# Fitting a nanobody to a HicB antitoxin

A cysteine lay at the heart of this binding site, on a strand that offered a greasy patch amid mostly acidic surroundings. It belonged to the target, a type II toxin-antitoxin system HicB family antitoxin from Francisella noatunensis. The binder was a 120-residue nanobody.

Target sequence: MKFRYKLQKDTNDSFLVTFPDIPEACTVIEKLEDLNNEATDALISAFDFYIESNMEIPCYKGKSSDVIFLSTNIALKVLLHNEFISSNIKKVDVFLT

Starting nanobody: QVQLQESGGGLVQPGGSLRLSCAASGSISGANLMGWYRQTPGNQRELVATIFSTGHRRYADSLKGRFTISRENAENTVYLQMNSLKPEDTAIYYCKYTDLPRGKDPYDYWGQGTQVTVSS

The predicted pose of the binder on its target:
């Protein structure tokens, strides 16, 4: 499971990190070595918004190399959440027909 | 268009505290990053702290936990609590608002700045 990111200059000593598919995630880093940790933290914070709002989390499935990979534990939580949202929608539609 | 109004700067003794405020008005988006930057004469602006509209915070590594950023989304206002102030914290502090539109590049708005002076 992966998410696209973009880096933009913020100051001479910092970068703005944004996620094209997750506008609710954003952070600033001072060192490129911090990218994975800080980007993951920003994504996790954004996921809480999607979970609390009962919204499917949009995952990236394209070929870009500028991506953040989630750890297995976090990826599983995202997949289970998205499956719950999809299954509830389908169950309601079948019941009402 | 976004307009920013900083306040709360001034003169304070070493070891003292100040609380900066920045109120954003105009076309406020739901996804935005607000932050504080500071500048001394002859130098570029440097990061102090940022806070995203969801409450996610980031601090410059050099500040070592003396500053706390917070925001009130209902008022579109961001605060910087500055404790244990040192003479090297003397600078003009600028508020920045970064608009994060879906599918477009971020766009920055800057405040006019507020002077913080730490001197005995």
């Amino acid at each position: 499971m992966k998410f696209r990111y973009k880096l933009q200059k913020d100051t001479n000593d910092s970068f703005l990190v944004t996620f094209p598919d997750i506008p609710e995630a954003c952070t600033v880093i001072e060192k490129l070595e911090d990218l994975n940790n800080e980007a993951t933290d920003a994504l996790i914070s954004a996921f809480d918004f999607y979970i609390e709002s009962n919204m499917e989390i949009p995952c990236y499935k394209g070929k870009s190399s500028d991506v953040i990979f989630l750890s297995t534990n976090i990826a599983l939580k995202v997949l289970l959440h998205n499956e719950f949202i999809s299954s509830n929608i389908k169950k309601v539609d079948v019941f009402l027909t | 268009q976004v307009q920013l109004q900083e306040s709360g700067g001034g003169l304070v003794q070493p070891g003292g505290s100040l609380r900066l405020s920045c109120a954003a008005s105009g076309s406020i988006s739901g996804a935005n990053l607000m932050g504080w930057y500071r500048q001394t004469p002859g130098n570029q602006r440097e990061l102090v702290a940022t806070i995203f509209s969801t409450g996610h915070r980031r601090y410059a590594d050099s500040l070592k936990g003396r500053f706390t950023i917070s925001r009130e989304n209902a008022e579109n206002t961001v605060y910087l609590q500055m404790n244990s102030l040192k003479p090297e914290d003397t600078a003009i502090y600028y508020c920045k608002y970064t608009d994060l539109p879906r599918g477009k590049d971020p766009y920055d708005y800057w405040g006019q700045g507020t002077q913080v002076t730490v001197s005995s």

Every structure and outcome here was computed, and none was measured in a lab. Numbering runs sequentially along each chain, without an antibody scheme.

At the start, the nanobody's Leu33, Phe52 and Leu100, one from each CDR loop, gathered around target Cys26. Its His56 and Arg58 met a target helix, while its Tyr37 and Lys96 held target Asp10. This design was the first lead.

## 1. Tyr59→Met + Asp105→Ser

The predicted affinity of the Tyr59→Met + Asp105→Ser mutant came out about even with that of the starting design. Tyr59 in CDR2 had only grazed target Glu30, as Asp105 in CDR3 had grazed target Lys6. Neither replacement made a lasting contact, so there was apparently little to lose. The starting design stayed.

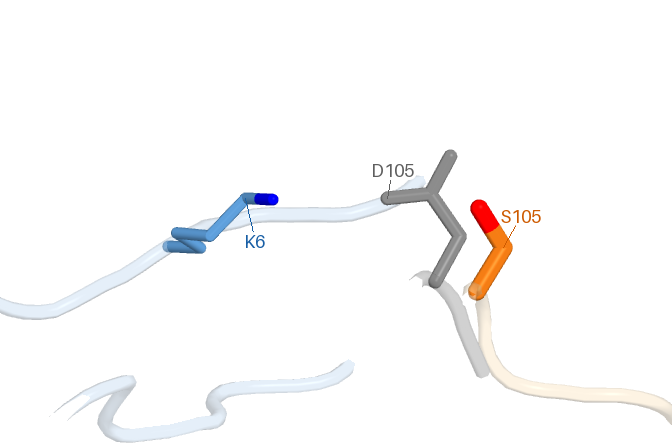
Asp105→Ser near target Lys6, with the old side chain in gray, the new one in orange and the target residue in blue. In every panel, a dashed line is a polar contact in that particular model; the discussion ignores those that don't recur across predictions.

## 2. Ala31→Ser + Leu33→Met

The change was Ala31→Ser + Leu33→Met, and the modelled effect was a tighter hold on the target. Both positions lay in CDR1. Serine settled against target Pro23, which alanine had only brushed, and methionine kept leucine's contact with target Cys26 while reaching Leu16 and Val28. The binder's Arg102 also gained a hydrogen bond to the backbone of target Asp21.

A longer, flexible side chain may have suited this hydrophobic patch, but neither mutation was tested alone. Both were carried forward.

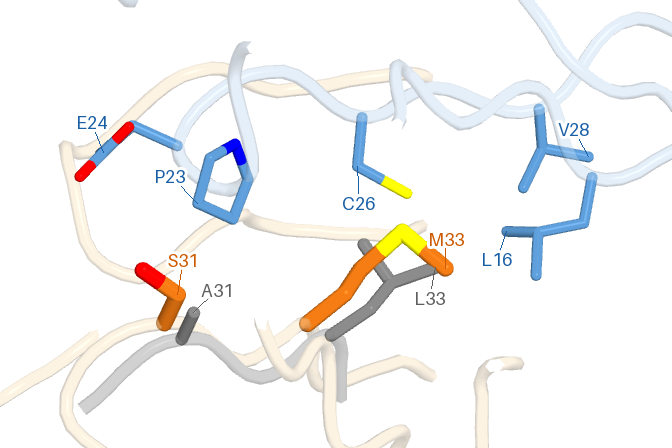
Ala31→Ser + Leu33→Met with target Leu16, Pro23, Glu24, Cys26 and Val28.

## 3. Asp105→Glu

The prediction was that Asp105→Glu left binding essentially unchanged. In the current lead, Asp105 formed a salt bridge with target Lys6, and the longer glutamate preserved it. Elsewhere, the binder's Phe52 traded target Glu24 for Thr27, while its Met33 and His56 lost touch with target Cys26 and Ala42, respectively. Either acid seemed able to serve the lysine, and aspartate stayed.

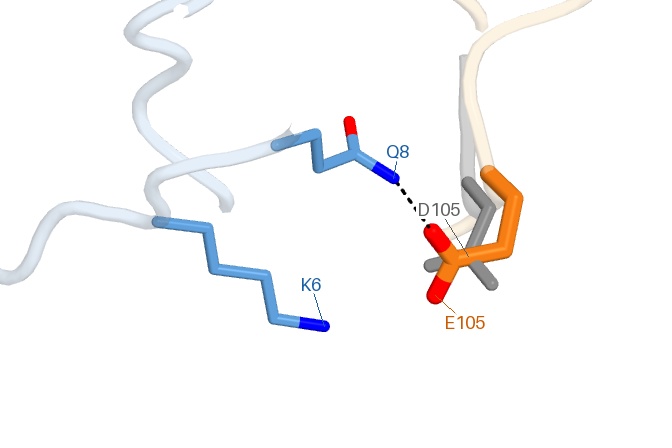
Asp105→Glu with target Lys6 and Gln8.

## 4. Thr50→Ser + Tyr59→Arg

When Thr50→Ser + Tyr59→Arg was introduced, the computed complex was weaker than the current lead's. The original CDR2 residues had lightly touched target Val28 and Glu30, respectively, and neither replacement found a stable partner. Target Glu30 also lost its packing with the binder's Leu47 and its hydrogen bond to the backbone of binder Asp61.

These framework losses suggested that the pair had shifted how the nanobody sat, though the blame could not be divided. Both mutations were dropped.

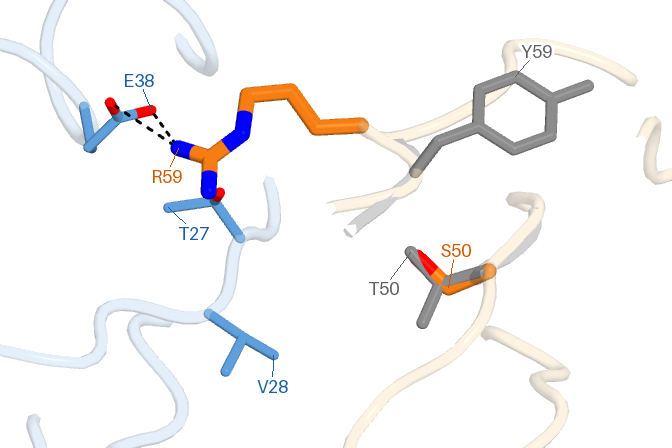
Thr50→Ser + Tyr59→Arg with target Thr27, Val28 and Glu38, the old binder superimposed on the new pose.

## 5. His56→Phe

For the His56→Phe mutant, predicted binding was far weaker than that of the current lead. This CDR2 histidine had rested against Asp41, Ala42 and Ser45 on the target helix, with a hydrogen bond to Ser45. Phenylalanine offered a ring without any polar group, perhaps a poor match for that surface. The mutant could not be placed reliably on the target, however, so no new contacts were available to support the idea. Histidine stayed.

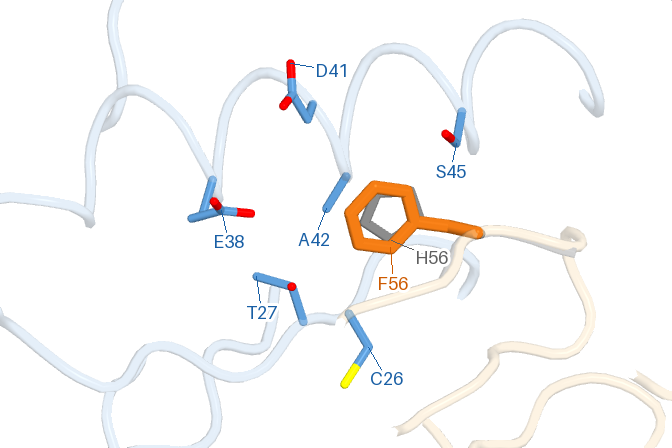
His56→Phe superimposed on the earlier design's pose, with target Glu38, Asp41, Ala42 and Ser45 among the residues drawn.

## 6. Ser31→Lys

Here is what Ser31→Lys did to the binder: it lowered predicted affinity. Lysine kept the contact with target Pro23 and extended to Glu24, but no salt bridge appeared, and the binder's Arg102 lost its hydrogen bond to the backbone of target Asp21. A long, positive side chain may have crowded or repelled that arginine, which used the same target loop. The mutation was discarded.

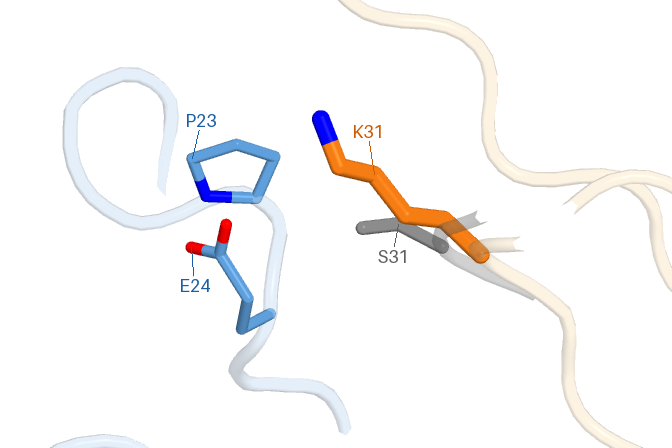
Ser31→Lys with target Pro23 and Glu24.

## 7. Phe52→Thr

Set against the current lead, the Phe52→Thr mutant came out far ahead in predicted affinity. The CDR2 phenylalanine had leaned on target Glu24 and Cys26, whereas threonine touched only Cys26. The gains came nearby: binder Thr54 now met target Glu24 and Phe49, and binder Arg102 formed a hydrogen bond to target Tyr50.

The bulky ring had plausibly kept its neighbors from reaching the helix. The binder's Met33 gave up target Leu16 and Val28, apparently an affordable price, and this mutant became the current lead.

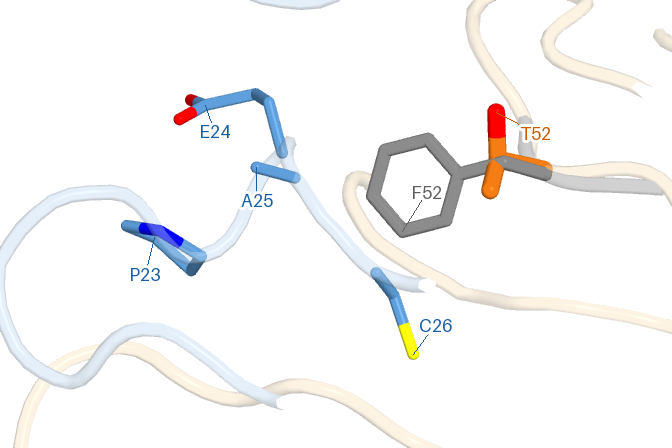
Phe52→Thr with target Pro23, Glu24, Ala25 and Cys26.

## 8. Ser31→Thr

The change was Ser31→Thr, and the modelled hold was neither tighter nor looser. With its extra methyl group, threonine reached target Glu24 as well as Pro23, and the binder's Arg58 added packing against target Glu38. The additional contact brought no clear benefit, so the current lead kept serine.

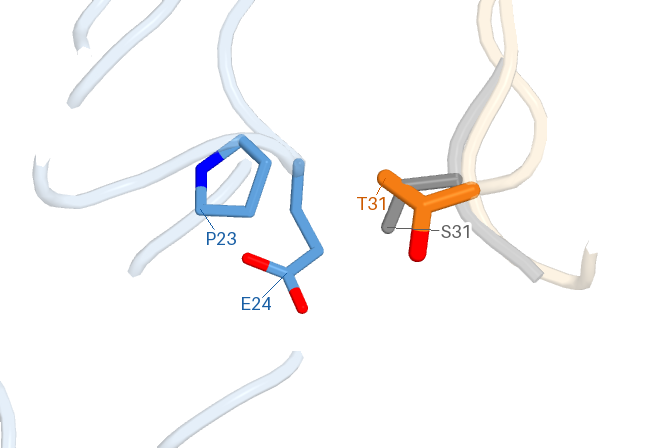
Ser31→Thr with target Pro23 and Glu24.

## 9. Ser31→Thr + His56→Tyr

Ser31→Thr + His56→Tyr was predicted to leave binding about where it was. Thr31 again reached target Glu24. Tyrosine covered target Asp41, Ala42 and Ser45 as histidine had, but without the hydrogen bond. In the framework, binder Gln44 bonded to the backbone of target Asn12, and the backbone of binder Arg45 bonded to target Thr11.

In this setting, then, a larger ring was tolerated and the Ser45 bond was dispensable. Tyrosine's hydroxyl may have supplied polarity that phenylalanine lacked, although the two were tried in different backgrounds. Neither mutation was adopted here.

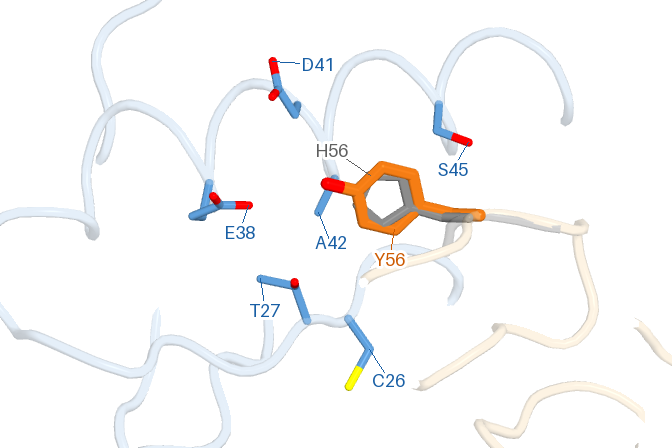
His56→Tyr with target Cys26, Thr27, Glu38, Asp41, Ala42 and Ser45.

## 10. Arg58→Lys + Tyr59→Ser

With Arg58→Lys + Tyr59→Ser in place, the computed complex was about as tight as the current lead's. Arg58 in CDR2 had formed salt bridges with target Glu30 and Glu38 and a hydrogen bond to the backbone of Val28. Lysine engaged only Glu38, through packing and a salt bridge, while serine gave up Tyr59's faint touch on Glu30. A positive charge beside Glu38 may have been all this position needed. The lead was unchanged.

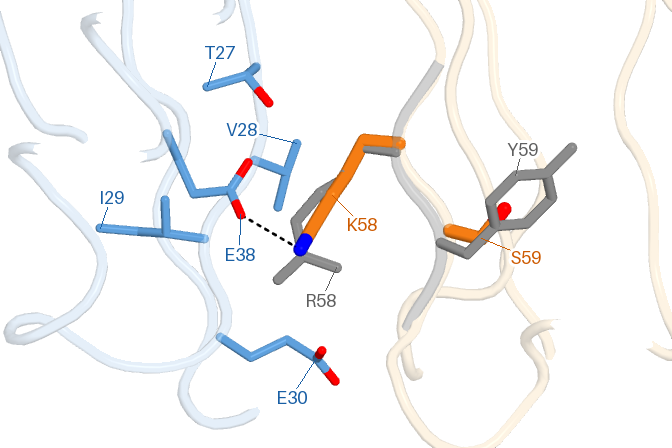
Arg58→Lys + Tyr59→Ser with target Thr27, Val28, Ile29, Glu30 and Glu38.

## 11. Ser31→Arg + Arg102→Asn + Asp105→Lys

For the Ser31→Arg + Arg102→Asn + Asp105→Lys mutant, predicted binding was weaker than that of the current lead. Arg31 lay against target Pro23 and Glu24, as lysine had. In CDR3, Asn102 lost arginine's salt bridge to target Glu24 and hydrogen bond to Tyr50, and scarcely reached Pro23. Reversing the charge at 105 broke the salt bridge with target Lys6, and neighboring binder Pro106 slipped off target Thr18.

Any of these changes could have contributed, and none was kept.

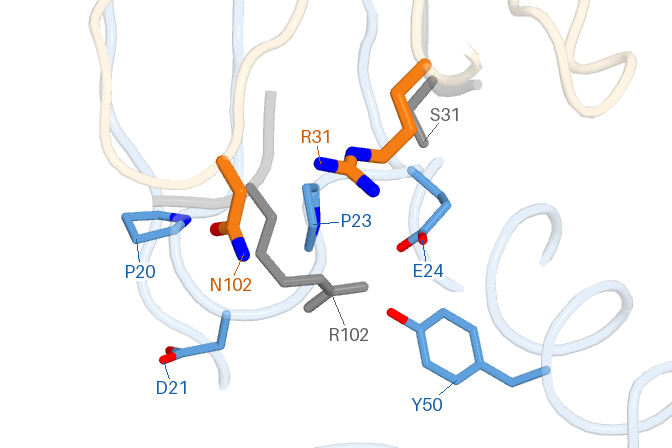
Ser31→Arg + Arg102→Asn with target Pro20, Asp21, Pro23, Glu24 and Tyr50.

## 12. Ser31→Thr + Thr54→Val + Arg58→Lys

Here is what Ser31→Thr + Thr54→Val + Arg58→Lys did: it raised predicted affinity. Thr31 added target Glu24, and Lys58 concentrated on target Glu38, both as before. Val54 in CDR2 kept threonine's partners, target Glu24 and Phe49. In the framework, binder Gln44 moved its hydrogen bond to the backbone of target Asn12, and binder Arg45 gained packing and a backbone hydrogen bond with target Thr11.

Valine replaced a hydroxyl with a methyl, which may have suited the Phe49 ring. The other two mutations had appeared in neutral mutants, but valine was never tried alone, so the credit belonged to the trio. All three entered the current lead.

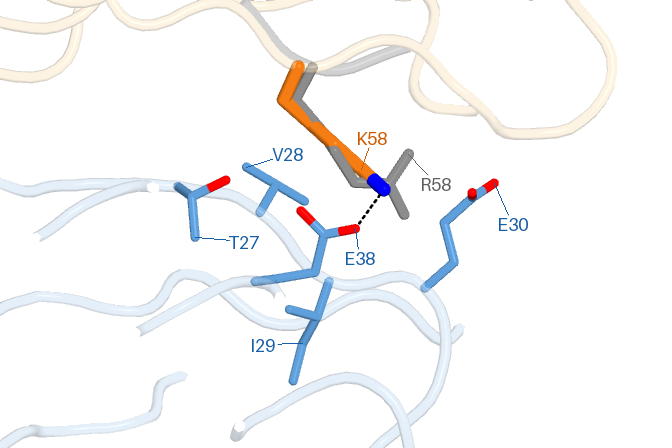
Arg58→Lys with target Thr27, Val28, Ile29, Glu30 and Glu38.

## 13. Pro101→Val + Arg102→Lys

The computed affinity of the Pro101→Val + Arg102→Lys mutant came out level with the current lead's. Pro101 in CDR3 had only skimmed target Pro23, and valine made no persistent contact. Lys102 rested against target Asp21 and Pro23 but lacked arginine's polar links to the Asp21 backbone, Glu24 and Tyr50. The contacts did not explain why those losses cost so little. The lead stood.

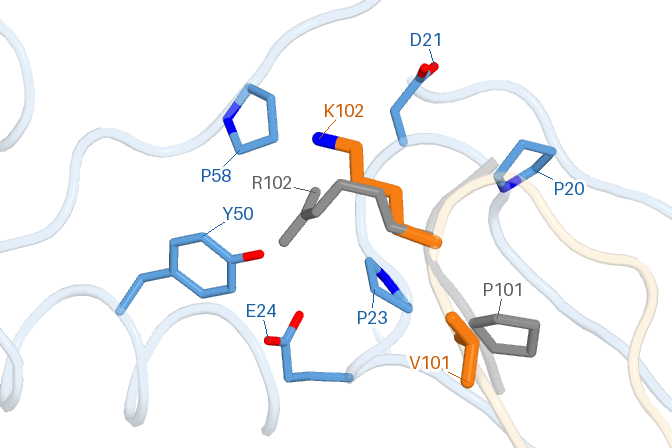
Pro101→Val + Arg102→Lys with target Pro20, Asp21, Pro23, Glu24, Tyr50 and Pro58.

## 14. Leu100→Tyr + Arg102→Pro

The change was Leu100→Tyr + Arg102→Pro, and the modelled hold became looser. Tyrosine spread beyond leucine's partner, target Cys26, to Thr18 and Pro23, while proline retained only arginine's contact with Pro23. Binder Thr98 picked up target Leu16, and binder Pro106 lost target Thr18. A bulky ring, a rigid proline or both may have distorted CDR3. The pair was set aside.

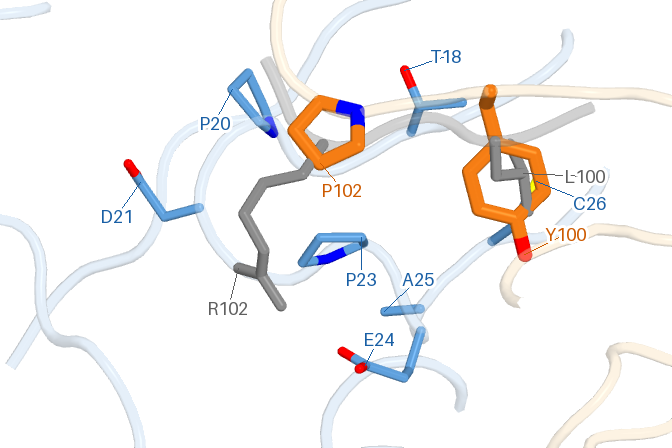
Leu100→Tyr + Arg102→Pro with target residues including Thr18, Asp21, Pro23, Glu24 and Cys26.

## 15. Arg102→His

The prediction for Arg102→His was essentially unchanged binding. Histidine stayed against target Pro23 while giving up the salt bridge with Glu24 and the hydrogen bonds to Tyr50 and the Asp21 backbone. Those polar links were apparently worth less than they looked. Arginine remained in the current lead.

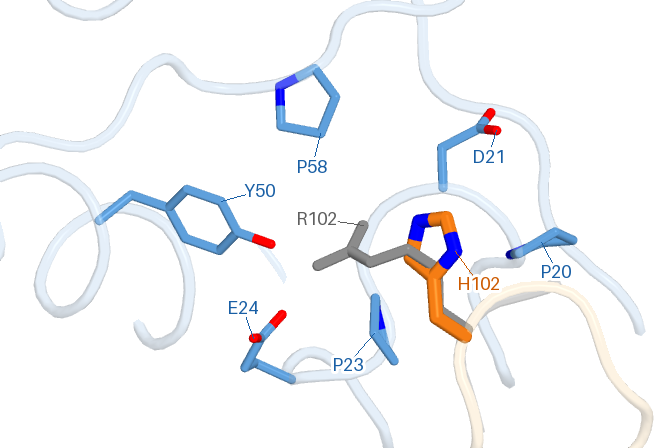
Arg102→His with target Pro20, Asp21, Pro23, Glu24, Tyr50 and Pro58.

## 16. Arg102→Lys

When Arg102→Lys was introduced alone, the complex was no different in predicted strength. Lysine preserved the positive charge, yet its only steady partner was target Pro23. Together with the histidine result, this suggested a fairly tolerant position, and cautioned against blaming earlier setbacks solely on arginine's lost bonds. The mutation was not carried forward.

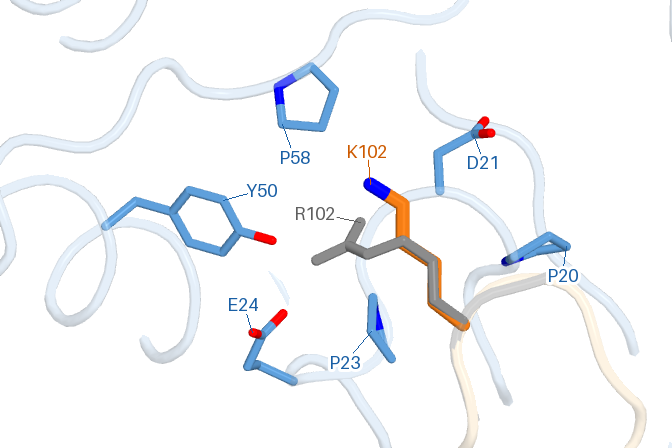
Arg102→Lys with target Pro20, Asp21, Pro23, Glu24, Tyr50 and Pro58.

## 17. Val54→Met + Leu100→Asn + Arg102→Asn

For the Val54→Met + Leu100→Asn + Arg102→Asn mutant, predicted binding was far weaker than that of the current lead. Met54 still met target Glu24 and Phe49, but Asn100 lost leucine's contact with target Cys26, which binder Pro101 now touched. Asn102 tucked against target Thr18, Phe19 and Pro23, trading arginine's polar links for hydrogen bonds to the backbones of Phe19, Pro23 and Ala25. Binder Thr31 left target Pro23, and the framework hydrogen bonds from Gln44 and Arg45 disappeared.

Putting a polar residue in place of the leucine beside the cysteine was a plausible cause, though the three mutations could not be separated. All were discarded.

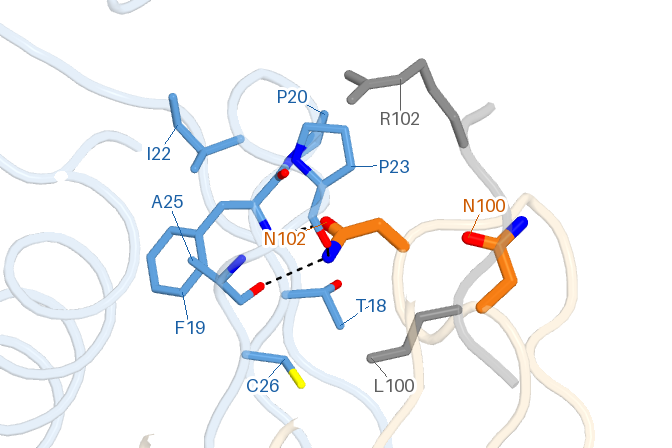
Leu100→Asn + Arg102→Asn with target residues including Thr18, Phe19, Pro23, Ala25 and Cys26, the old binder superimposed on the new pose.

## What this target wants from a binder

The best design was mutant 12, carrying Ala31→Thr + Leu33→Met + Phe52→Thr + Thr54→Val + Arg58→Lys relative to the start. Its interface was confidently modelled, and its predicted binding was far better than the starting nanobody's.

Final sequence: QVQLQESGGGLVQPGGSLRLSCAASGSISGTNMMGWYRQTPGNQRELVATITSVGHRKYADSLKGRFTISRENAENTVYLQMNSLKPEDTAIYYCKYTDLPRGKDPYDYWGQGTQVTVSS

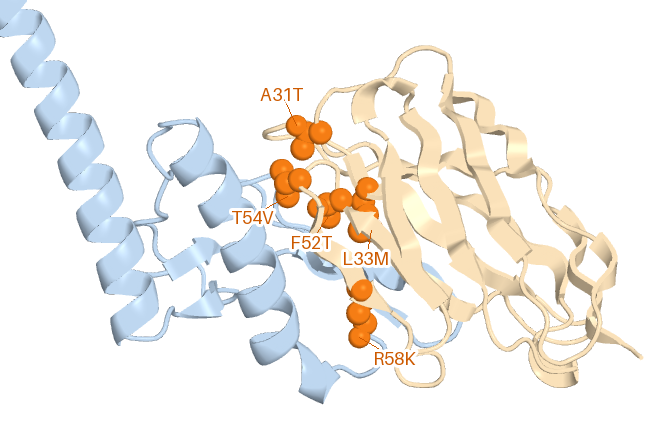
The whole final complex, with the target in pale blue, the binder in pale orange and side chains that differ from the start as orange spheres.

The predictions favored a compact, largely hydrophobic collar around target Cys26, built from the binder's Met33, Thr52 and Leu100. Shrinking position 52 gave the clearest single gain. Along the target helix, they favored designs with valine at 54 against Phe49, a ring bearing a polar group at 56 near Asp41 and Ser45, and a positive residue at 58 facing Glu38.

Beside target Pro23, serine or threonine suited binder position 31, while arginine, lysine or histidine served at 102. Either acid at 105 paired with target Lys6. The binder's Tyr37, Gln44, Arg45 and Lys96 held the target stretch from Asp10 to Asn12, though these were never varied.

The predictions argued against phenylalanine at 52 or 56 and a long, positive side chain at 31. Less certainly, because the mutations came in groups, they also disfavored replacing Leu100, putting proline or asparagine at 102, reversing the charge at 105, and combining Ser50 with Arg59.